A leucine in a loop of the target, an ArsR family transcriptional regulator from Haloferacales, lies against three CDR2 side chains of the starting nanobody. All structures and binding effects described here are predictions from modelled interfaces, not measurements.

Target sequence: MLGHKPNAEETDRAMNILSHSCRRRLLFELYEQVNSGGGESISYIGLTPLGTEKKRTLLYHAHLPKLEESGYITWNEAEKTIQRGSRWEEIEPLLELIYSHLYELPPFLQGTRSDKNGMKC

Starting nanobody: QVQLVESGGGLVQAGGSLRLSCAASGSISSIDNMGWYRQAPGKQRDFLAVIDSGGSTEYADSVKGRFTISRDNAKNTAYLQMNSLKVEDTAVYYCAATIWDGGQKLYWGQGTQVTVSS

The two are predicted to dock like this:
Amino acid sequence: MLGHKPNAEETDRAMNILSHSCRRRLLFELYEQVNSGGGESISYIGLTPLGTEKKRTLLYHAHLPKLEESGYITWNEAEKTIQRGSRWEEIEPLLELIYSHLYELPPFLQGTRSDKNGMKC
Amino acid sequence: QVQLVESGGGLVQAGGSLRLSCAASGSISSIDNMGWYRQAPGKQRDFLAVIDSGGSTEYADSVKGRFTISRDNAKNTAYLQMNSLKVEDTAVYYCAATIWDGGQKLYWGQGTQVTVSS
Repeated sequence: MLGHKPNAEETDRAMNILSHSCRRRLLFELYEQVNSGGGESISYIGLTPLGTEKKRTLLYHAHLPKLEESGYITWNEAEKTIQRGSRWEEIEPLLELIYSHLYELPPFLQGTRSDKNGMKC
Repeated sequence: QVQLVESGGGLVQAGGSLRLSCAASGSISSIDNMGWYRQAPGKQRDFLAVIDSGGSTEYADSVKGRFTISRDNAKNTAYLQMNSLKVEDTAVYYCAATIWDGGQKLYWGQGTQVTVSS
């Protein structure tokens, strides 16, 4: 069981990544894509309205770098896509827990999953 | 099943123009973004242009000013007008779309070859 039990650093990393709605949206979009049989990648271009430079700056200079540094995703800047990273298995059980119980959560938390009227970055 | 079909590729001389089309078909509720990418031999696939459902666009610096993306929402079709083509534009060109289907999903076309001769 060595290496299978989370430590404080792994827990803090996951909680830090999940603390911002844009990073949650990206992770849940990827989760839904790979678990629906839709392929290995999602495009993040659609997560901000095109032509909104302020939101795009935060996505490119804060959120995507943090997600990639965490190891939860791999960032393909050329394609403007993300896919599962080497540490995806550390965060996936938490995403699954939240996703499978989403409708049991208070309404203000239900916007963490991807939906048509869901959270934008 | 959603399918994206590219057309309009071929052989063209440097300085020439081509117009690519990408038609989306199948059980489509709504298309968010449509975009164009290309992959040259030995290179990774690169983003070129994207257009959202409201007509807003974004371009890669390498093609800005030469390429124009547009779309016809009624036909679920995107277009890429390529002008002033250079030999380095030779690649397989791919269409991609993000389509709402219980979540946003990324779909890719099969690709169409564009060859620019000097």

Numbering is sequential along each chain, not by an antibody scheme. That leucine is target Leu50. Nearby, binder Phe47 rests on target Ile45 and Lys80, and binder Arg45 forms a salt bridge with target Glu79. Substitutions are always in the binder, and each variant is built on and compared with the reference, the best design so far.

## Variant 1

Val50Ile, Ile51Phe, Asp52Glu and Gly102Ser are together predicted to reduce binding sharply. In the reference, Val50 lies against target Ile45 and Leu50, and Asp52 against Leu50. Larger side chains may crowd this patch, but the variant has no reliable pose to confirm it.

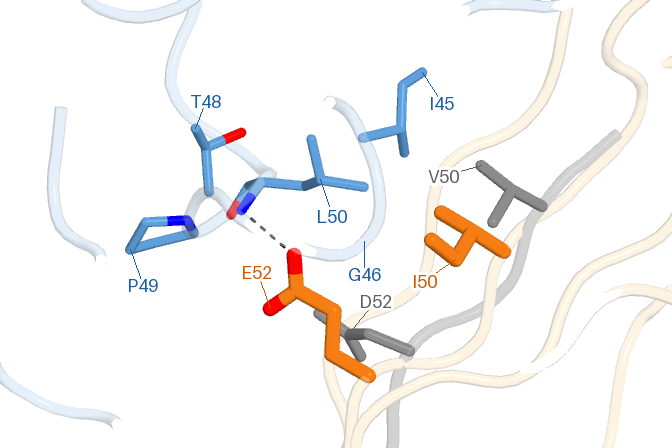
Val50Ile and Asp52Glu near target Ile45 and Leu50, with old side chains gray, new ones orange and target residues blue. Dashes in these pictures mark polar contacts in a single prediction; the discussion ignores those that don't recur across predictions.

## Variant 2

The Trp100Tyr mutant should bind about as well as the reference, which is retained. The smaller CDR3 ring keeps target Asp115 and Lys116 but loses Ser114, suggesting that tryptophan's full bulk is dispensable.

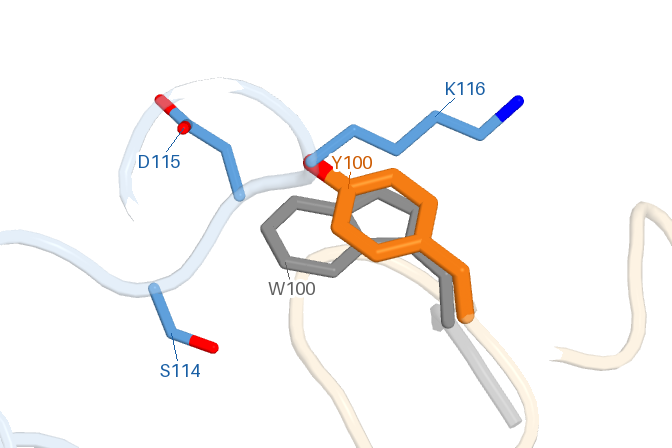
Trp100Tyr with target Ser114, Asp115 and Lys116.

## Variant 3

When introduced together, Val50Gly, Asp52Ser and Thr98Ser are expected to impair binding severely. No dependable pose emerges. Trimming both CDR2 side chains plausibly leaves target Ile45 and Leu50 poorly covered, while Thr98 only grazed target Ser43.

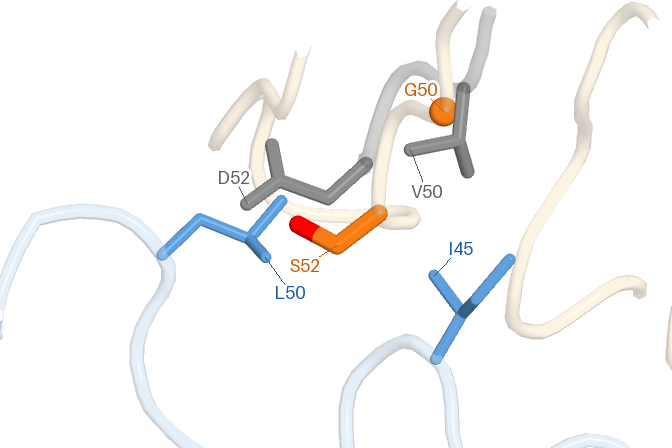
Val50Gly and Asp52Ser near target Ile45 and Leu50.

## Variant 4

Asp52Glu, Trp100Glu and Lys105Arg are computed to be strongly unfavorable as a set, and the binder cannot be placed reliably. Replacing an aromatic ring with a carboxylate beside target Asp115 may be costly, as may lengthening the side chain against target Leu50.

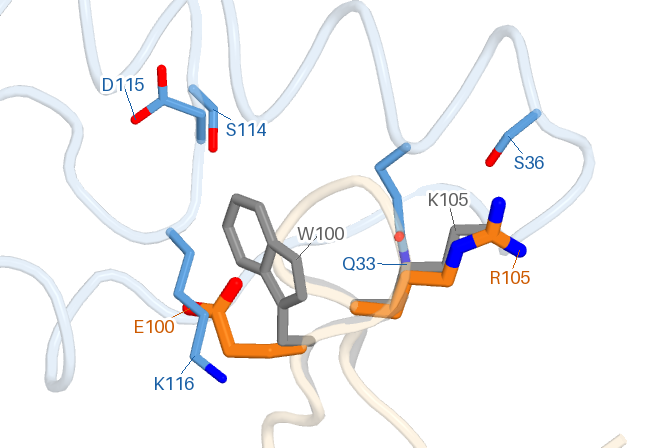
Trp100Glu and Lys105Arg, laid onto the reference pose, near target Gln33, Ser36 and Asp115.

## Variant 5

For Thr57Asn, Glu58Ile and Thr98Val, the prediction is much weaker binding, with an unresolved pose. Both threonines were marginal contacts. Isoleucine cannot keep Glu58's salt bridge to target Arg56, but its share of the loss is unknown.

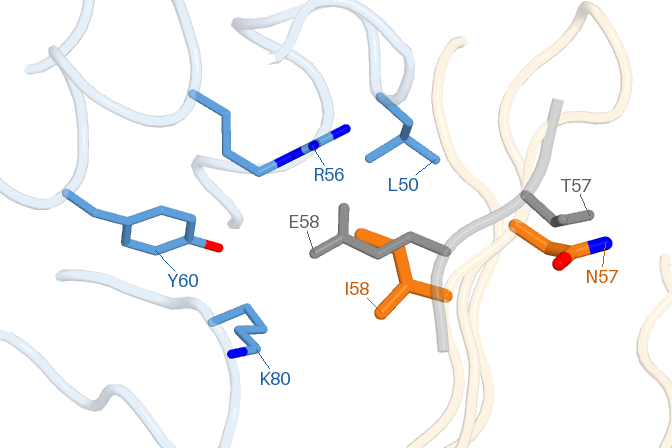
Glu58Ile and Thr57Asn near target Leu50 and Arg56.

## Variant 6

The Ser30Leu, Ser56Thr and Glu58Asp mutant should bind far less tightly than the reference. Aspartate keeps the charge but has less reach toward target Arg56, and threonine adds a branch beside target Leu50. Without a trustworthy pose, neither can be singled out.

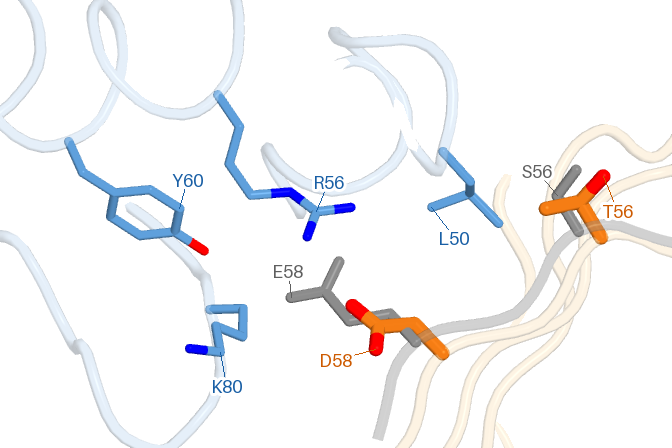
Glu58Asp and Ser56Thr near target Leu50 and Arg56.

## Variant 7

Introduced alone, Val50Pro is predicted to improve binding, and the variant becomes the reference. Proline keeps valine's contacts with target Ile45 and Leu50. Binder Phe47 gains target Glu79, and binder Glu58 hydrogen bonds to the backbone of target Gly51 while giving up its packing on Arg56. Binder Trp100 loses target Asp115. The compact ring may help by reseating its neighbours.

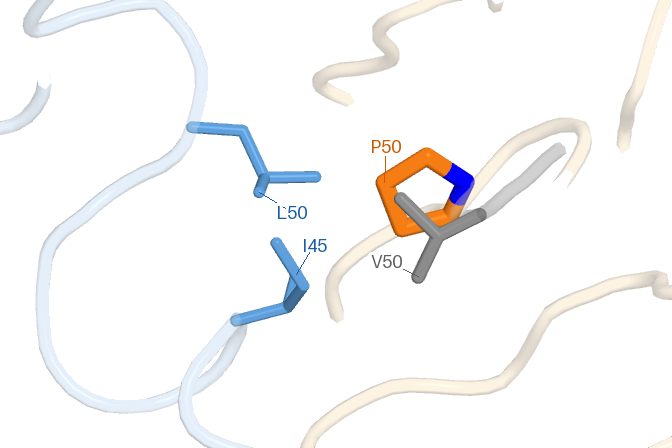
Val50Pro with target Ile45 and Leu50.

## Variant 8

Asn33His, Ser56Asn and Trp100Phe are jointly favorable for predicted binding and are carried forward. In CDR1, Asn33 only brushed target Gly46 and Leu50, whereas the histidine ring lies against Ile45. Asn56 keeps the contact with target Leu50, and Phe100 loses Ser114 without finding a steady partner. Better coverage of Ile45 is a plausible cause, though not an isolated one.

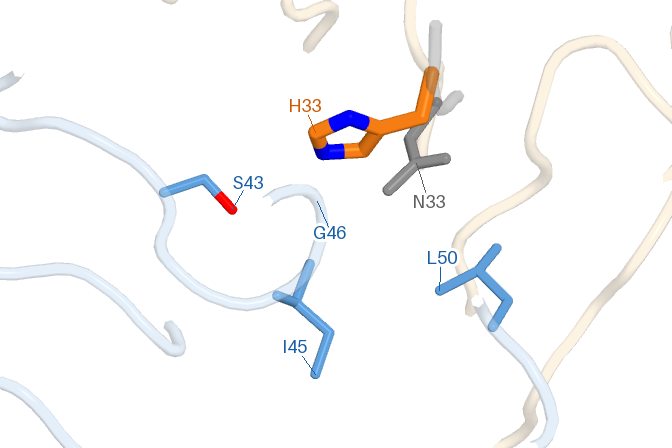
Asn33His near target Ile45, Gly46 and Leu50.

## Variant 9

Asn56Lys, Thr57Val and Glu58Arg are predicted to reduce binding greatly and yield no reliable pose. Glu58 bonded to the target Gly51 backbone and paired with Arg56, despite lying near Glu53. Reversing its charge could create repulsion with Arg56, which the added lysine might worsen.

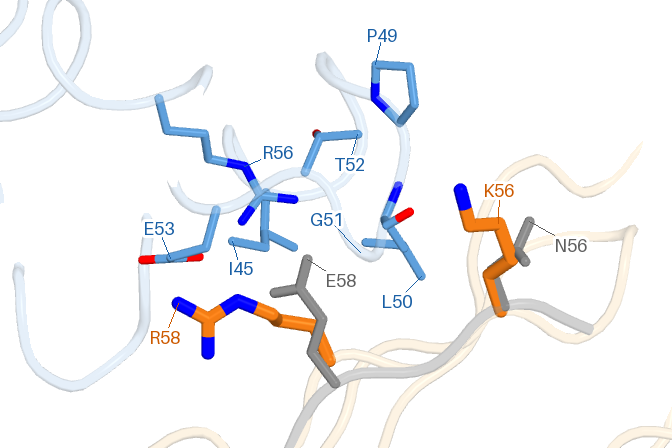
Glu58Arg and Asn56Lys, laid onto the reference pose, near target Leu50, Glu53 and Arg56.

## Variant 10

The His33Glu, Glu58Leu and Asp101Thr mutant should bind much more weakly, and its placement is uncertain. A charge replaces the ring on hydrophobic target Ile45, and leucine cannot make Glu58's polar bonds. Asp101 had no steady contact. The individual effects remain unseparated.

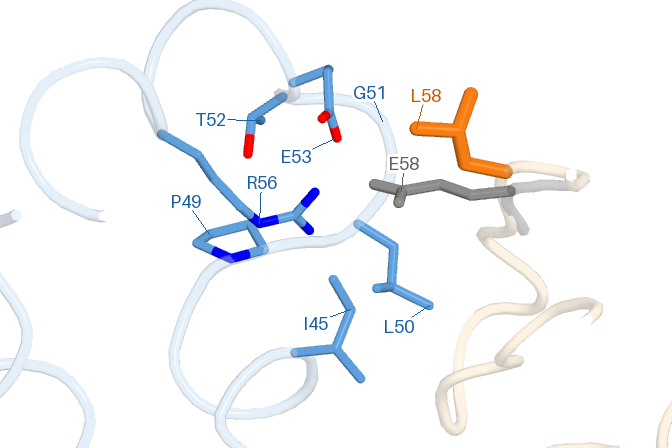
Glu58Leu, laid onto the reference pose, near target Gly51, Glu53 and Arg56.

## Variant 11

When combined, Pro50Ser, Ile51Met and Leu106Lys are expected to impair binding severely. The binder adopts a different pose, with Ser50 off target Ile45 and Leu50. Leu106 lay along target Ser41, Ile42 and Ser43, whereas Lys106 forms salt bridges with Glu29 and Glu32. These apparently fail to compensate for the lost hydrophobic contacts.

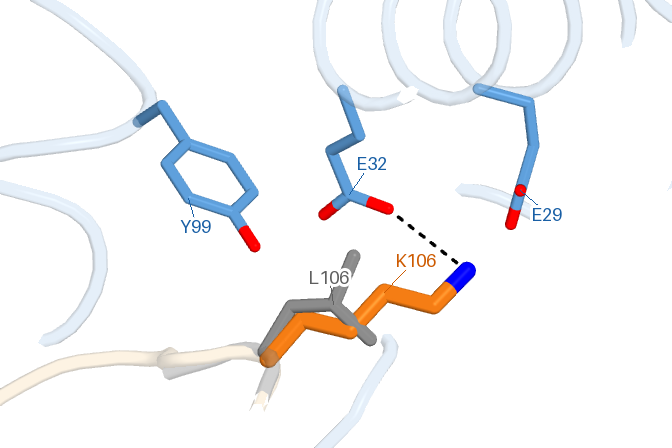
Leu106Lys with target Glu29, Glu32 and Tyr99, the old binder laid onto the new pose.

## Variant 12

Pro50Val, Gly54Glu and Gly103Phe are computed to be favorable together and define the new reference. Gly103 only grazed target Arg113, but the phenylalanine rests on helical Glu32. The restored Val50 touches target Leu50, as binder His33 now does, and position 54 remains without a steady contact. Since proline alone outperformed valine earlier, the added CDR3 ring is the likeliest contributor.

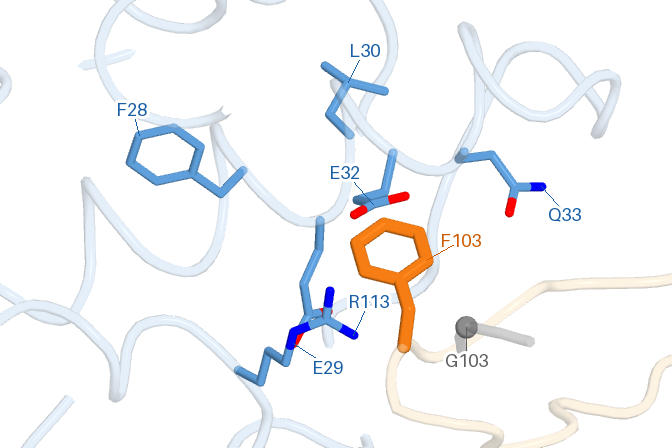
Gly103Phe near target Phe28, Glu29 and Glu32.

## Variant 13

For Asn56Tyr, Phe100Thr and Leu106Arg, the prediction is a large loss of binding, without a credible pose. Asn56 and Phe100 were only marginal contacts here, while Leu106 lay against target Ile42 and Ser43 and made a backbone hydrogen bond to Gln33. The contacts do not establish the cause.

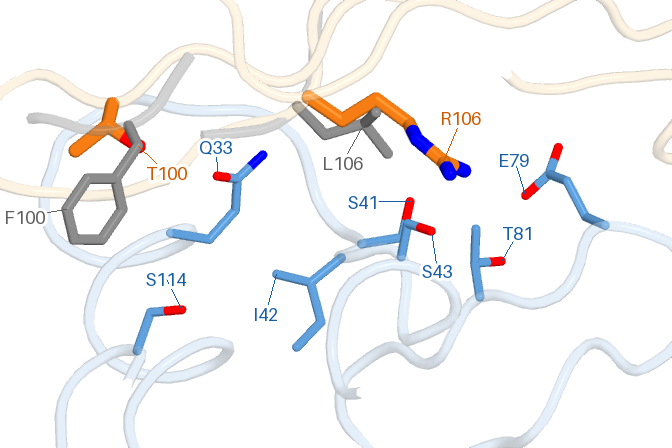
Leu106Arg and Phe100Thr, laid onto the reference pose, near target Ile42, Ser43 and Ser114.

## Variant 14

The Val50Phe, Asp52Trp, Lys105Thr and Leu106His mutant should bind far more weakly than the reference. No reliable pose is found. Two large rings replace small side chains already touching target Leu50, so crowding is plausible, although the CDR3 substitutions may contribute.

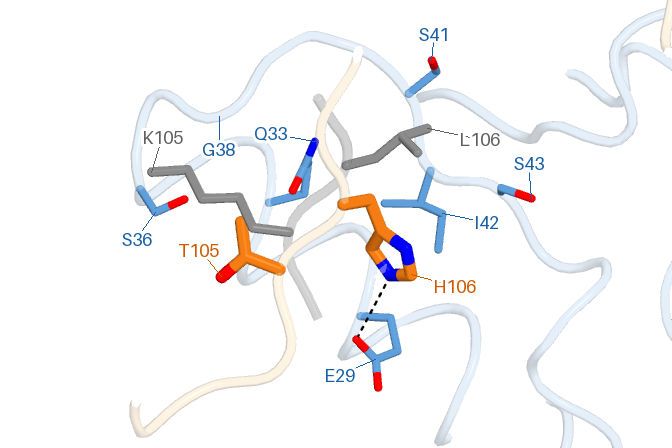
Leu106His and Lys105Thr near target Gln33, Ile42 and Ser43.

## Variant 15

Introduced together, Ile28Thr, Ser53Arg, Glu58Leu and Leu106Lys are predicted to improve binding and are carried forward. The pose shifts. Leu58 lies against target Arg56, giving up the salt bridge but also removing a negative charge near target Glu53. Lys106 retains only a slight touch on target Ser43, and positions 28 and 53 make no steady contact.

Binder His33 moves from target Leu50 to Ile45, Gln44 hydrogen bonds to target Asn76, and Asn56 gains target Gly51. Binder Tyr37 and Trp108 release target Glu79. Glu58Leu and Leu106Lys each appeared in a much poorer variant, so their value seems to depend on the surrounding substitutions.

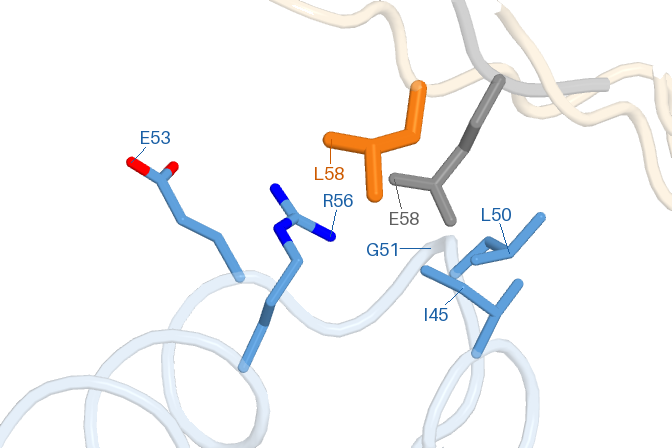
Glu58Leu near target Leu50, Glu53 and Arg56.

## Variant 16

Val50Pro, Gly102Ala and Phe103Leu are strongly unfavorable for predicted binding, and the pose changes. In the reference, the Gly102 backbone bonds to target Arg25, and Phe103 sits among target Phe28, Glu29, Glu32, Tyr99 and Thr112. Ala102 loses that bond, and Leu103 keeps only Phe28 while picking up Ile98 and Leu109. Pro50 keeps target Leu50 but not Ile45. Because proline helped earlier, the CDR3 substitutions are the likelier cause.

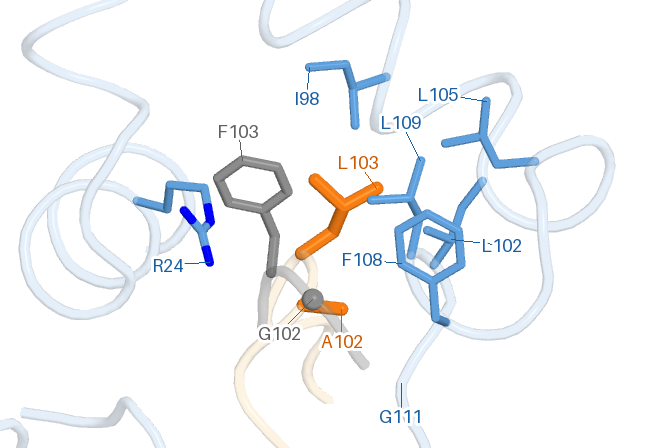
Phe103Leu and Gly102Ala near target Ile98 and Leu109, the old binder laid onto the new pose.

## Variant 17

Asn56Ser, Phe100Tyr and Phe103Gly are predicted to reduce binding sharply, leaving no dependable pose. In the reference, Asn56 covers target Leu50 and Gly51, and Phe100 covers Gly46 and Leu47. Glycine removes the whole ring from the site around target Phe28 and Tyr99, probably the largest loss of the three.

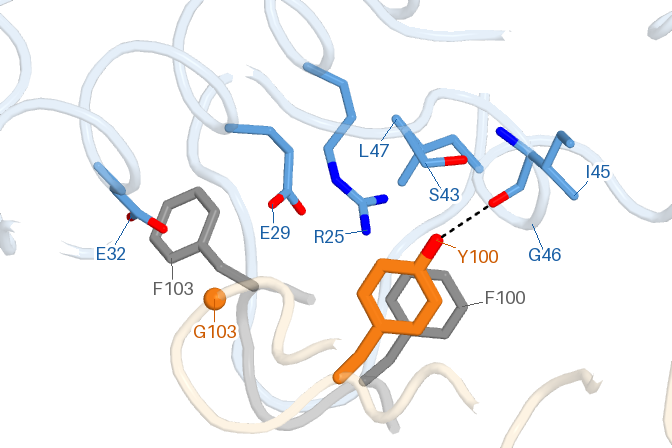
Phe100Tyr and Phe103Gly near target Glu29, Glu32, Gly46 and Leu47.

## Overall design and target preferences

Variant 15 is the best design, predicted to bind far better than the start, with a confidently modelled interface.

Final nanobody: QVQLVESGGGLVQAGGSLRLSCAASGSTSSIDHMGWYRQAPGKQRDFLAVIDREGNTLYADSVKGRFTISRDNAKNTAYLQMNSLKVEDTAVYYCAATIFDGFQKKYWGQGTQVTVSS

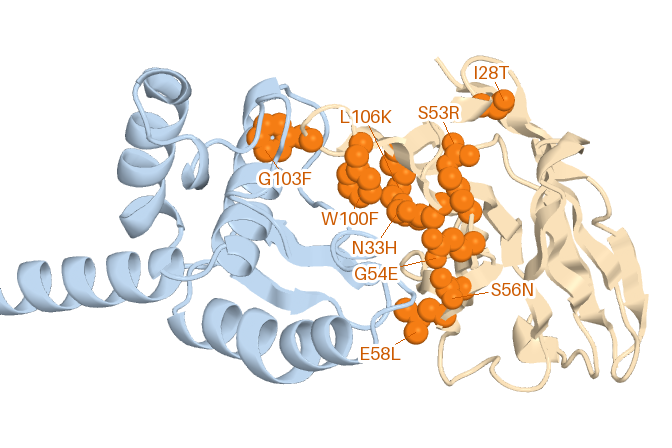
The final complex, with the target pale blue, the binder pale orange and side chains that differ from the start as orange spheres.

The predictions favor close coverage of target Ile45 and Leu50, with compact valine or proline at binder position 50, histidine at 33, aspartate at 52 and asparagine at 56. Framework Phe47 and Arg45, never varied, hold the region around target Glu79. Facing target Arg56, position 58 accepts glutamate or, in the final context, leucine.

In CDR3, they favor Phe103 against target Phe28, Glu32 and Tyr99, and Phe100 against target Gly46 and Leu47. Binder Gly102 and Gln104 add backbone hydrogen bonds to target Arg25 and Glu29, respectively.

They argue against bulky, very small or polar replacements at binder position 50, changes at 52, a negative charge at 33, a positive charge at 58, and removing the ring at 103 once it is seated. These warnings all rest on combined substitutions, so each is an inference.